A tryptophan sits on a helix at the heart of this site, with tyrosines nearby and positively charged arginines on either side. It belongs to a DNA-binding transcriptional regulator of the MerR family from Micromonosporaceae, and the sequence used here may be just one domain of the protein.

The target sequence: MDISTQEPALSVGEAAARVGLTTYTLRWYEQEGLVAPVGRDSAGRRRYTESDLDWLLLLTRLRRTGMPVRDMRRYAELARQGDRTLGARRALFEAHRARVLARMAELEEDLKVLNYKIDLYRRAEEGR

The starting design, an 86-residue minibinder: DPGEEFLATVPDEEARDLYRHMRRAYEEFEEDAEVDGDDDDPFTPADLDELIELSVDLYEDADLDDVERVVRFFRREVREEIRRRR

Folding the sequences together gives this model.
Amino acid sequence: MDISTQEPALSVGEAAARVGLTTYTLRWYEQEGLVAPVGRDSAGRRRYTESDLDWLLLLTRLRRTGMPVRDMRRYAELARQGDRTLGARRALFEAHRARVLARMAELEEDLKVLNYKIDLYRRAEEGR
Amino acid sequence: DPGEEFLATVPDEEARDLYRHMRRAYEEFEEDAEVDGDDDDPFTPADLDELIELSVDLYEDADLDDVERVVRFFRREVREEIRRRR
């Protein structure tokens, strides 16, 4: 079967704009193994597929939630190994989720303090 | 090589490896941009910050004082190179 079917492939600039990264970060991700080798056209230029973009969007979310790049690279390595690493990948995400939830709980507590001070000042202004 | 002369003053091997990693990443940027046909895609101060952040995260076991020295030297070195290559 000929699987040369490609959705429109994007340049590095187009892919960066689509996923909200810089062209530098996209190239660095490939160089450091956070993404599989990106397809190249006959001139050697990087050509990103929709599958590549979906992967990059996942990495962007992981990074925004504070996943260390070291862990993101480990995740990418595990993912390339296929189904034999499902458990390890799950464990990696479970650990990250716990860190995210802990940060959310801290923010919720800080918000309580903020809300208290807002109410305090509002009452003080009304009683002037 | 001014970078290697500086590195001789850095005791921690992981911090020296961090410098070499950052140096390589910076130098490969121009090669990769040229291959992609983006010869006028300049390396920006934001790219420098990103390079440093990503690289430091890979070397979390390095001695923190040495990392600070390496990052400061690398940042100054790259800013000078960008200025001179214009």

Every structure and binding outcome below is a computed prediction, and none comes from an assay. At the start, the binder's second helix and the following loop face the target's Y24, R27 and R46, while its third helix lies against the target's W28, R63 and R70. A script chooses the substitutions, applying each set to the running best.

The first design changes A to S at position 25 and E to P at position 60. The alanine only grazes the target's Y24 and W28, and the glutamate rests against its R70. The result is predicted to bind better and becomes the running best. S25 gives the target's Y24 a hydrogen bond, while P60 keeps the R70 contact and may stiffen its loop. Either could explain the gain.

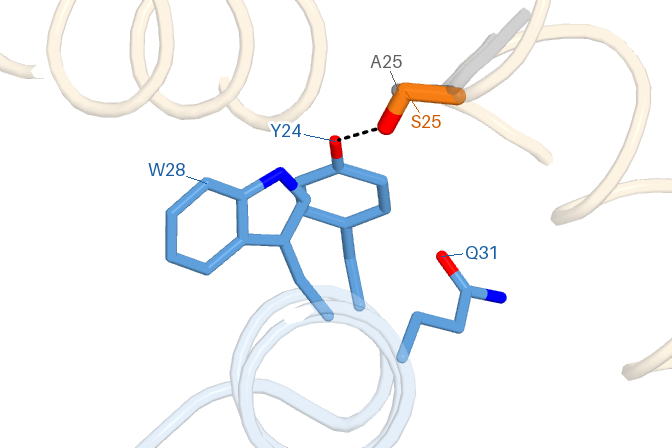
A to S at position 25 beside the target's Y24, W28 and Q31, with the old side chain gray, the new one orange and target residues blue. Dashes in these pictures mark polar contacts in a single prediction; the text follows the consensus of the predictions, so the two can differ.

Next come S to A at position 25, removing that hydroxyl, and D to E at position 36. D36 touches the target's V12, forms salt bridges with R27 and R46, and hydrogen-bonds to the R46 backbone. Predicted affinity decreases. E36 holds on to R46 but trades V12 and R27 for the target's R45, and the binder's D41 also loses its R27 salt bridge. The longer acid may fit poorly, though the missing serine could matter too.

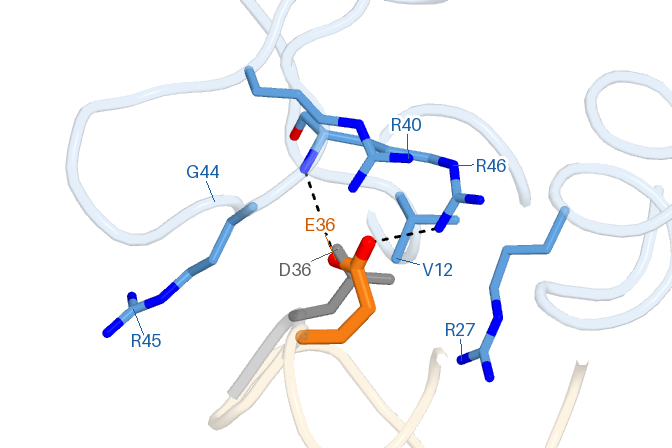
D to E at position 36, with the target's V12, R27, R45 and R46.

On the third helix, E to D at position 50 is paired with E to G at position 53. Both glutamates form salt bridges with the target's R63, and E50 also contacts its Y24 and T25. This design is inferior by the score. D50 hydrogen-bonds to the target's T22 and T25, but neither position pairs with R63 any longer. That loss is a likely cost, and glycine may also loosen the helix.

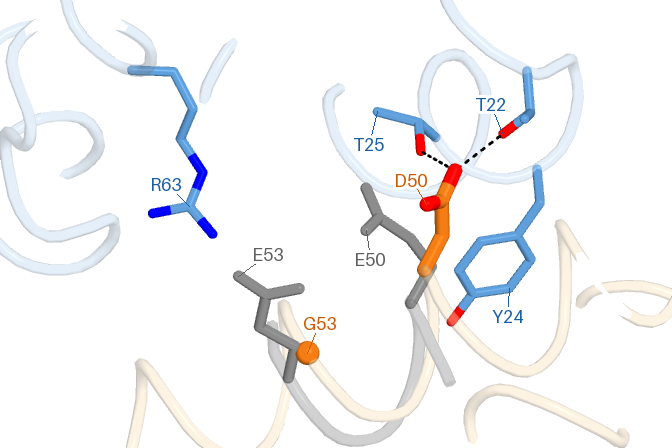
E to D at position 50 and E to G at position 53, near the target's T22, T25 and R63.

Another design takes F to Y at position 29 and A to S at position 33. The phenylalanine lies against the target's Y24, and the alanine brushes R27. Predicted affinity is essentially unchanged, so the running best stays. The new tyrosine touches the target's Y24 and R27, while S33 remains peripheral. Neither added hydroxyl finds a hydrogen-bond partner on the target.

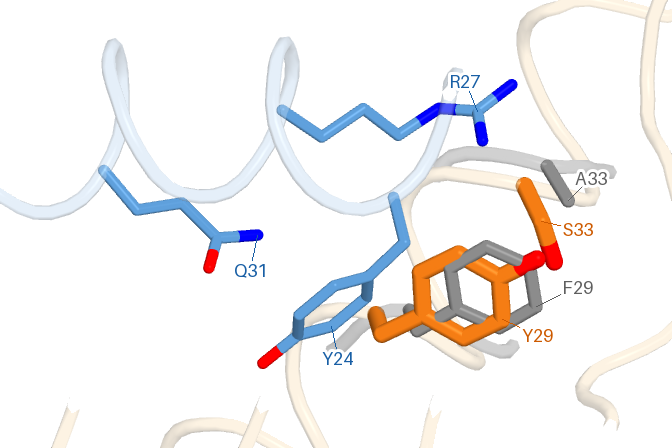
F to Y at position 29 and A to S at position 33, with the target's Y24, R27 and Q31.

D to Y at position 38 replaces a loop residue that, in the running best, only skims the target's R27. The design is predicted to bind worse. Y38 reaches the target's V12, but contacts shift along the second helix, where the binder's S25 and D32 lose their hydrogen bonds to Y24 and Q31. Removing negative charge near an arginine may cost more than the ring earns.

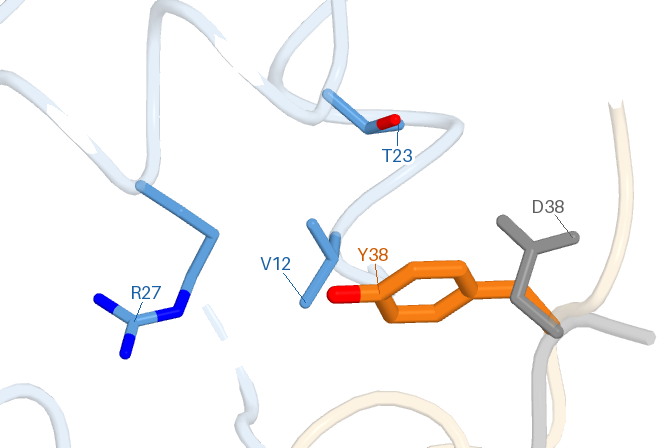
D to Y at position 38, near the target's V12, T23 and R27.

D to V at position 32 comes with L to Q at position 58. D32 contacts the target's R27 and Q31 and pairs with R46, while L58 nestles against W28, R70 and R73. Predicted affinity decreases sharply, and the binder cannot be placed with confidence. Losing a salt bridge and making a hydrophobic contact polar are both plausible causes.

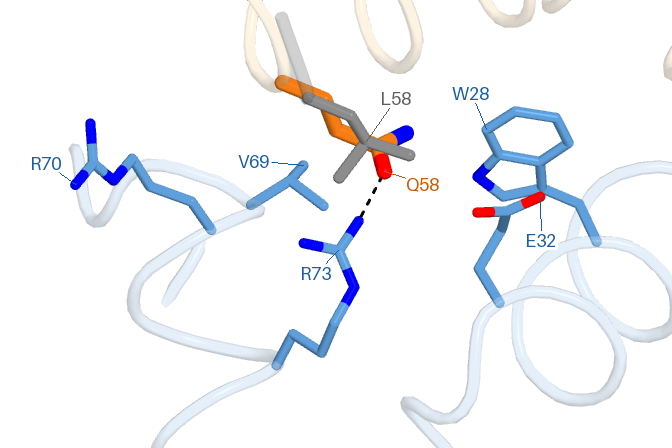
L to Q at position 58, with the target's W28, V69, R70 and R73.

F to L at position 29, on its own, swaps out the ring that leans on the target's Y24. This design is predicted to bind far better and takes over as the running best. L29 touches the target's Y24, R27 and W28 together, and the binder's A33 and D41 gain contacts with Y24, although S25 loses its bond there. A compact aliphatic side chain seems to fit this spot better than either aromatic ring, perhaps letting the helix settle closer.

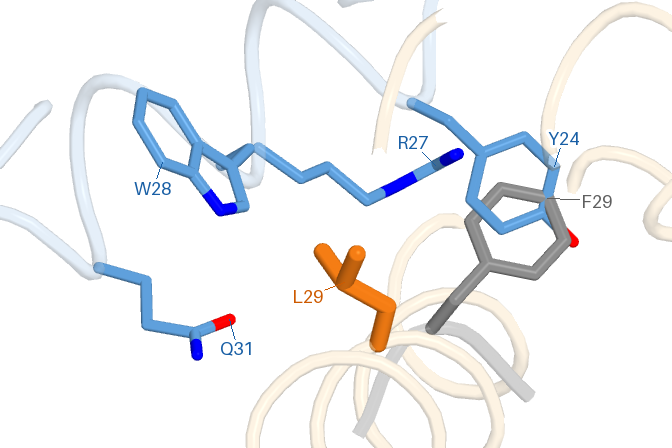
F to L at position 29, among the target's Y24, R27, W28 and Q31.

P to L at position 60 alters the loop residue resting on the target's R70. By the score the design is far inferior, and it yields no trustworthy model of the complex. Leucine could offer a nonpolar contact too, so proline's value may lie in restraining the backbone. The starting design is placed with glutamate here, however, so proline is not the only workable residue.

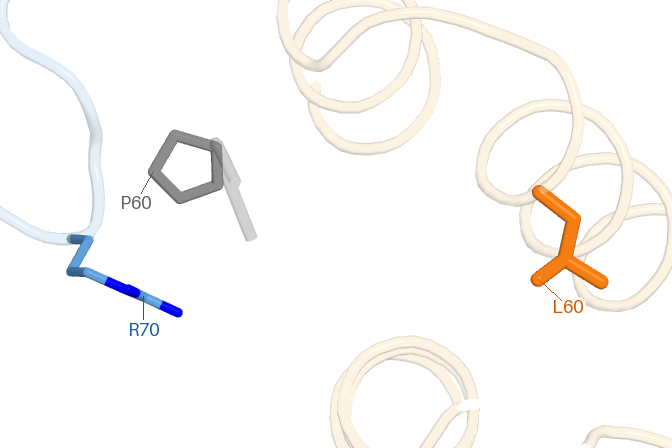
P to L at position 60 by the target's R70, with the variant laid onto the earlier design's pose.

L to I at position 54 rearranges a side chain that sits against the target's W28. Predicted affinity decreases steeply. I54 still touches W28 and adds the target's R63 and V69, so the contacts do not explain the drop. Isoleucine branches next to the backbone, which may suit this helix and its packing less well.

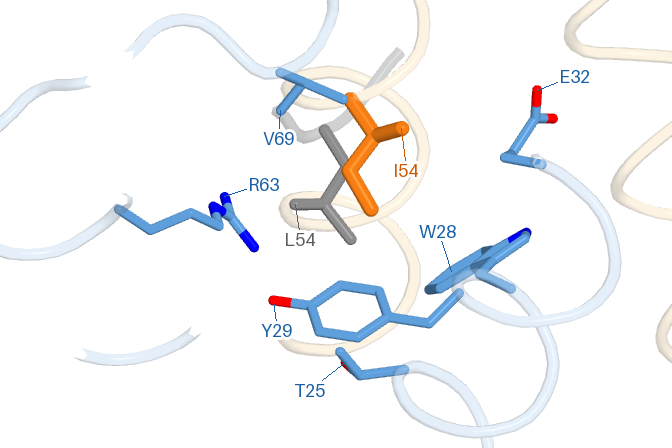
L to I at position 54, with the target's W28, Y29, R63 and V69.

D to Q at position 32 is tried with D to E at position 66. D32 has a salt bridge to the target's R46, while D66, on the fourth helix, has no lasting target contact. The pair is superior by the score and is carried forward. Q32 hydrogen-bonds to the target's R40, and the binder's E50 and L54 regain contact with R63. E66 stays off the interface. The source of the gain is unclear, but the salt bridge at position 32 appears dispensable.

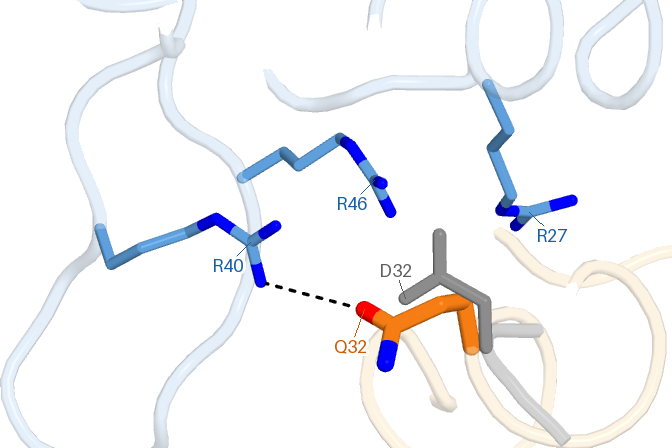
D to Q at position 32, near the target's R27, R40 and R46.

Then Q to D at position 32 gives up the R40 hydrogen bond, alongside D to G at position 57. D57 touches the target's P68 and V69, hydrogen-bonds to V69 and R70, and forms a salt bridge with R70. Predicted affinity increases, making this the running best. D32 recovers the target's R27 and R46, while G57 keeps only a backbone-to-backbone hydrogen bond with R70. The binder's L54 now reaches the target's Y29, and S25 bonds to its E32. Glycine may allow a closer approach, though it shares the credit with the restored aspartate.

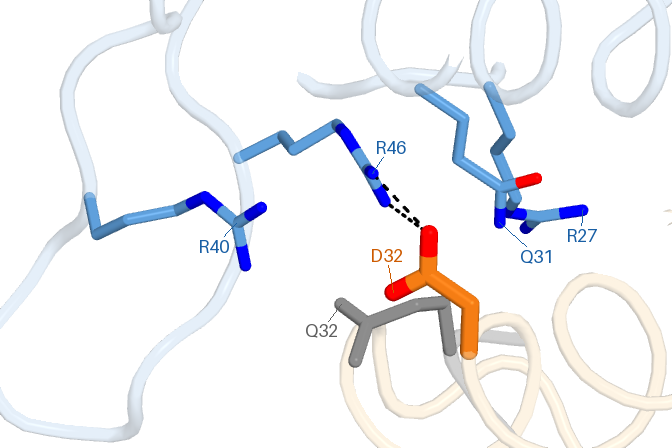
Q to D at position 32, with the target's R27, Q31, R40 and R46.

V to L at position 35 accompanies L to H at position 54. The valine lightly touches the target loop around A43 and G44, and the leucine fits against W28, Y29 and R63. The design is predicted to bind worse. L35 stays marginal, while H54 keeps those neighbours and adds hydrogen bonds to the target's Y29 and R63. These may not repay the cost of tucking a polar ring into a site that suits leucine.

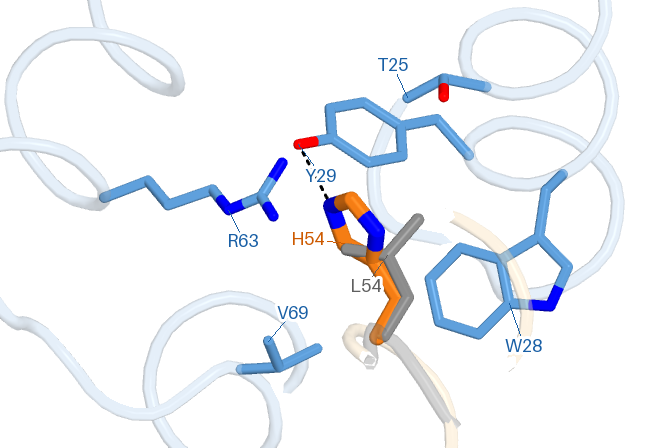
L to H at position 54, with the target's W28, Y29 and R63.

L to H at position 54 appears again, now with D to E at position 47, whose aspartate lies against the target's Y24. This combination is far inferior by the score. E47 touches the target's T22 and Y24, H54 bonds to Y29 but misses R63, and the binder's D41 loses its hydrogen bond to T23. Histidine is a common suspect in both designs, although neither tests it alone.

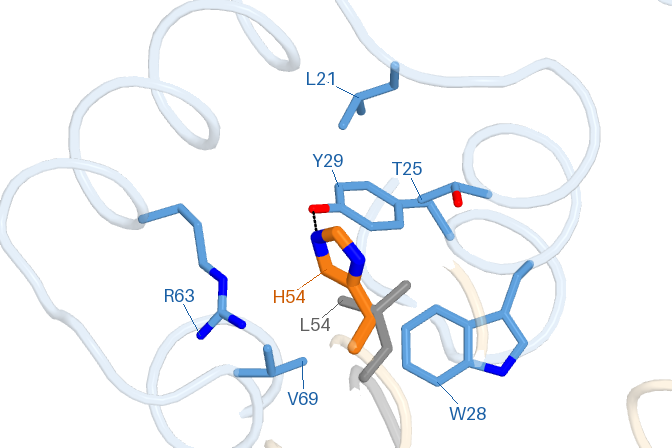
L to H at position 54, among the target's T25, W28, Y29 and R63.

L to A at position 7 and E to Q at position 28 change one residue away from the interface and one that grazes the target's Q31. The design is predicted to bind about as well as the running best, which is retained. Q28 sits more fully against Q31 and A7 stays clear of the target, suggesting that neither position carries much weight.

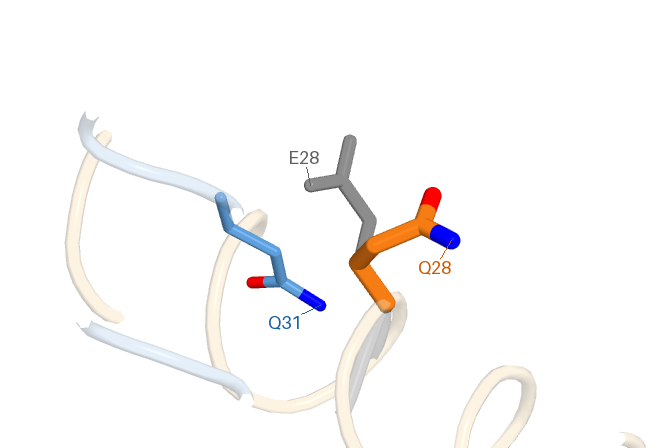
E to Q at position 28, beside the target's Q31.

D to S at position 41 is combined with L to P at position 51. D41 hydrogen-bonds to the target's T23 and Y24 and pairs with R27, whereas L51 hardly meets W28. Predicted affinity decreases. P51 gains contact with W28, but S41 has no stable hold on the target. The lost loop anchor is a likely cause, as is a proline disrupting the third helix.

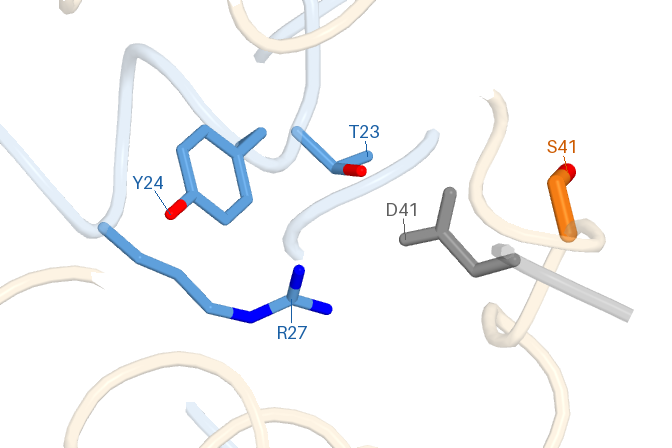
D to S at position 41, with the target's T23, Y24 and R27.

D to Q at position 36 neutralizes the acid that bridges the target's R27 and R46, and G to I at position 57 adds bulk where the backbone bonds to R70. The design is predicted to bind much worse, with no reliable placement on the target. Lost charge pairing, crowding near R70, or both could be responsible.

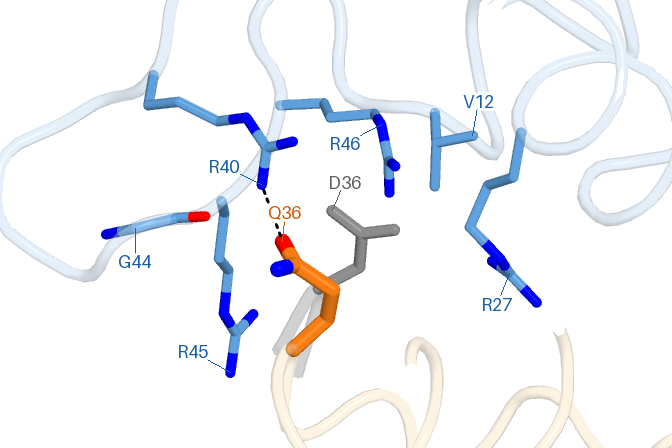
D to Q at position 36, near the target's V12, R27 and R46.

E to K at position 28 reverses a charge at the edge of the target's Q31, while A to S at position 33 modifies a contact with Y24. By the score the design is about level, and it is not carried forward. K28 lies against Q31, and S33 adds a hydrogen bond to Y24. Both positions seem tolerant, and the extra bond brings no evident gain.

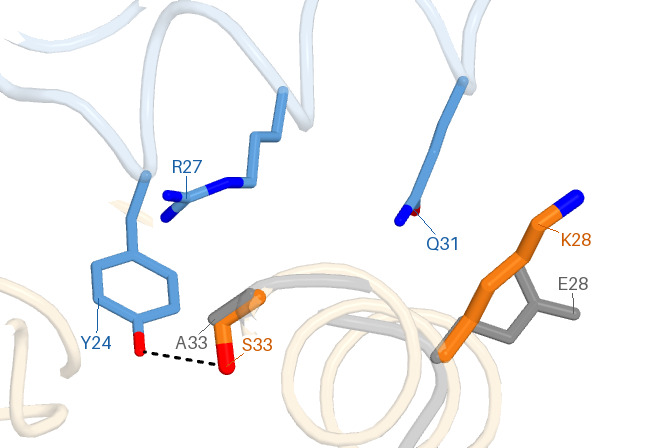
E to K at position 28 and A to S at position 33, with the target's Y24, R27 and Q31.

The overall best is the design that introduced glycine at position 57. It differs from the start at S25, L29, G57, P60 and E66, has a confidently modelled interface, and is predicted to bind far better than the starting design.

Its sequence: DPGEEFLATVPDEEARDLYRHMRRSYEELEEDAEVDGDDDDPFTPADLDELIELSVGLYPDADLDEVERVVRFFRREVREEIRRRR

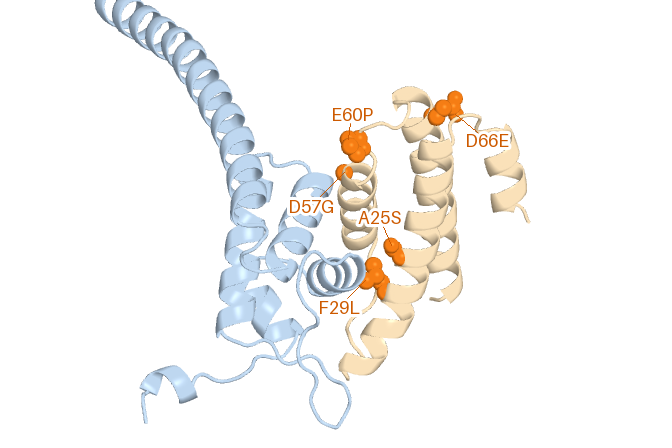
The final complex, with the target pale blue, the binder pale orange and side chains that differ from the start as orange spheres.

For this target, the predictions favor leucines against the aromatic patch and acids against the surrounding arginines. The clearest preferences are leucine at binder position 29, against the target's Y24, R27 and W28, and leucine at position 54, against its W28, Y29 and R63. Proline is preferred to leucine at position 60, beside the target's R70.

Evidence from paired substitutions is less certain. It favors leucine at position 58 by the target's W28, aspartates at 36 and 41 around its R27 and R46, and glutamates at 50 and 53 facing its R63. Glycine suits position 57, serine suits 25, and 32 accepts aspartate or glutamine, while 7, 28 and 33 show some freedom.

The predictions argue against aromatic rings at binder positions 29 and 38, isoleucine or histidine at 54, and probably a bulky hydrophobic residue at 57 or removal of the anchoring acids. Extra contacts alone are a poor guide here, as several designs gain them without any increase in predicted affinity.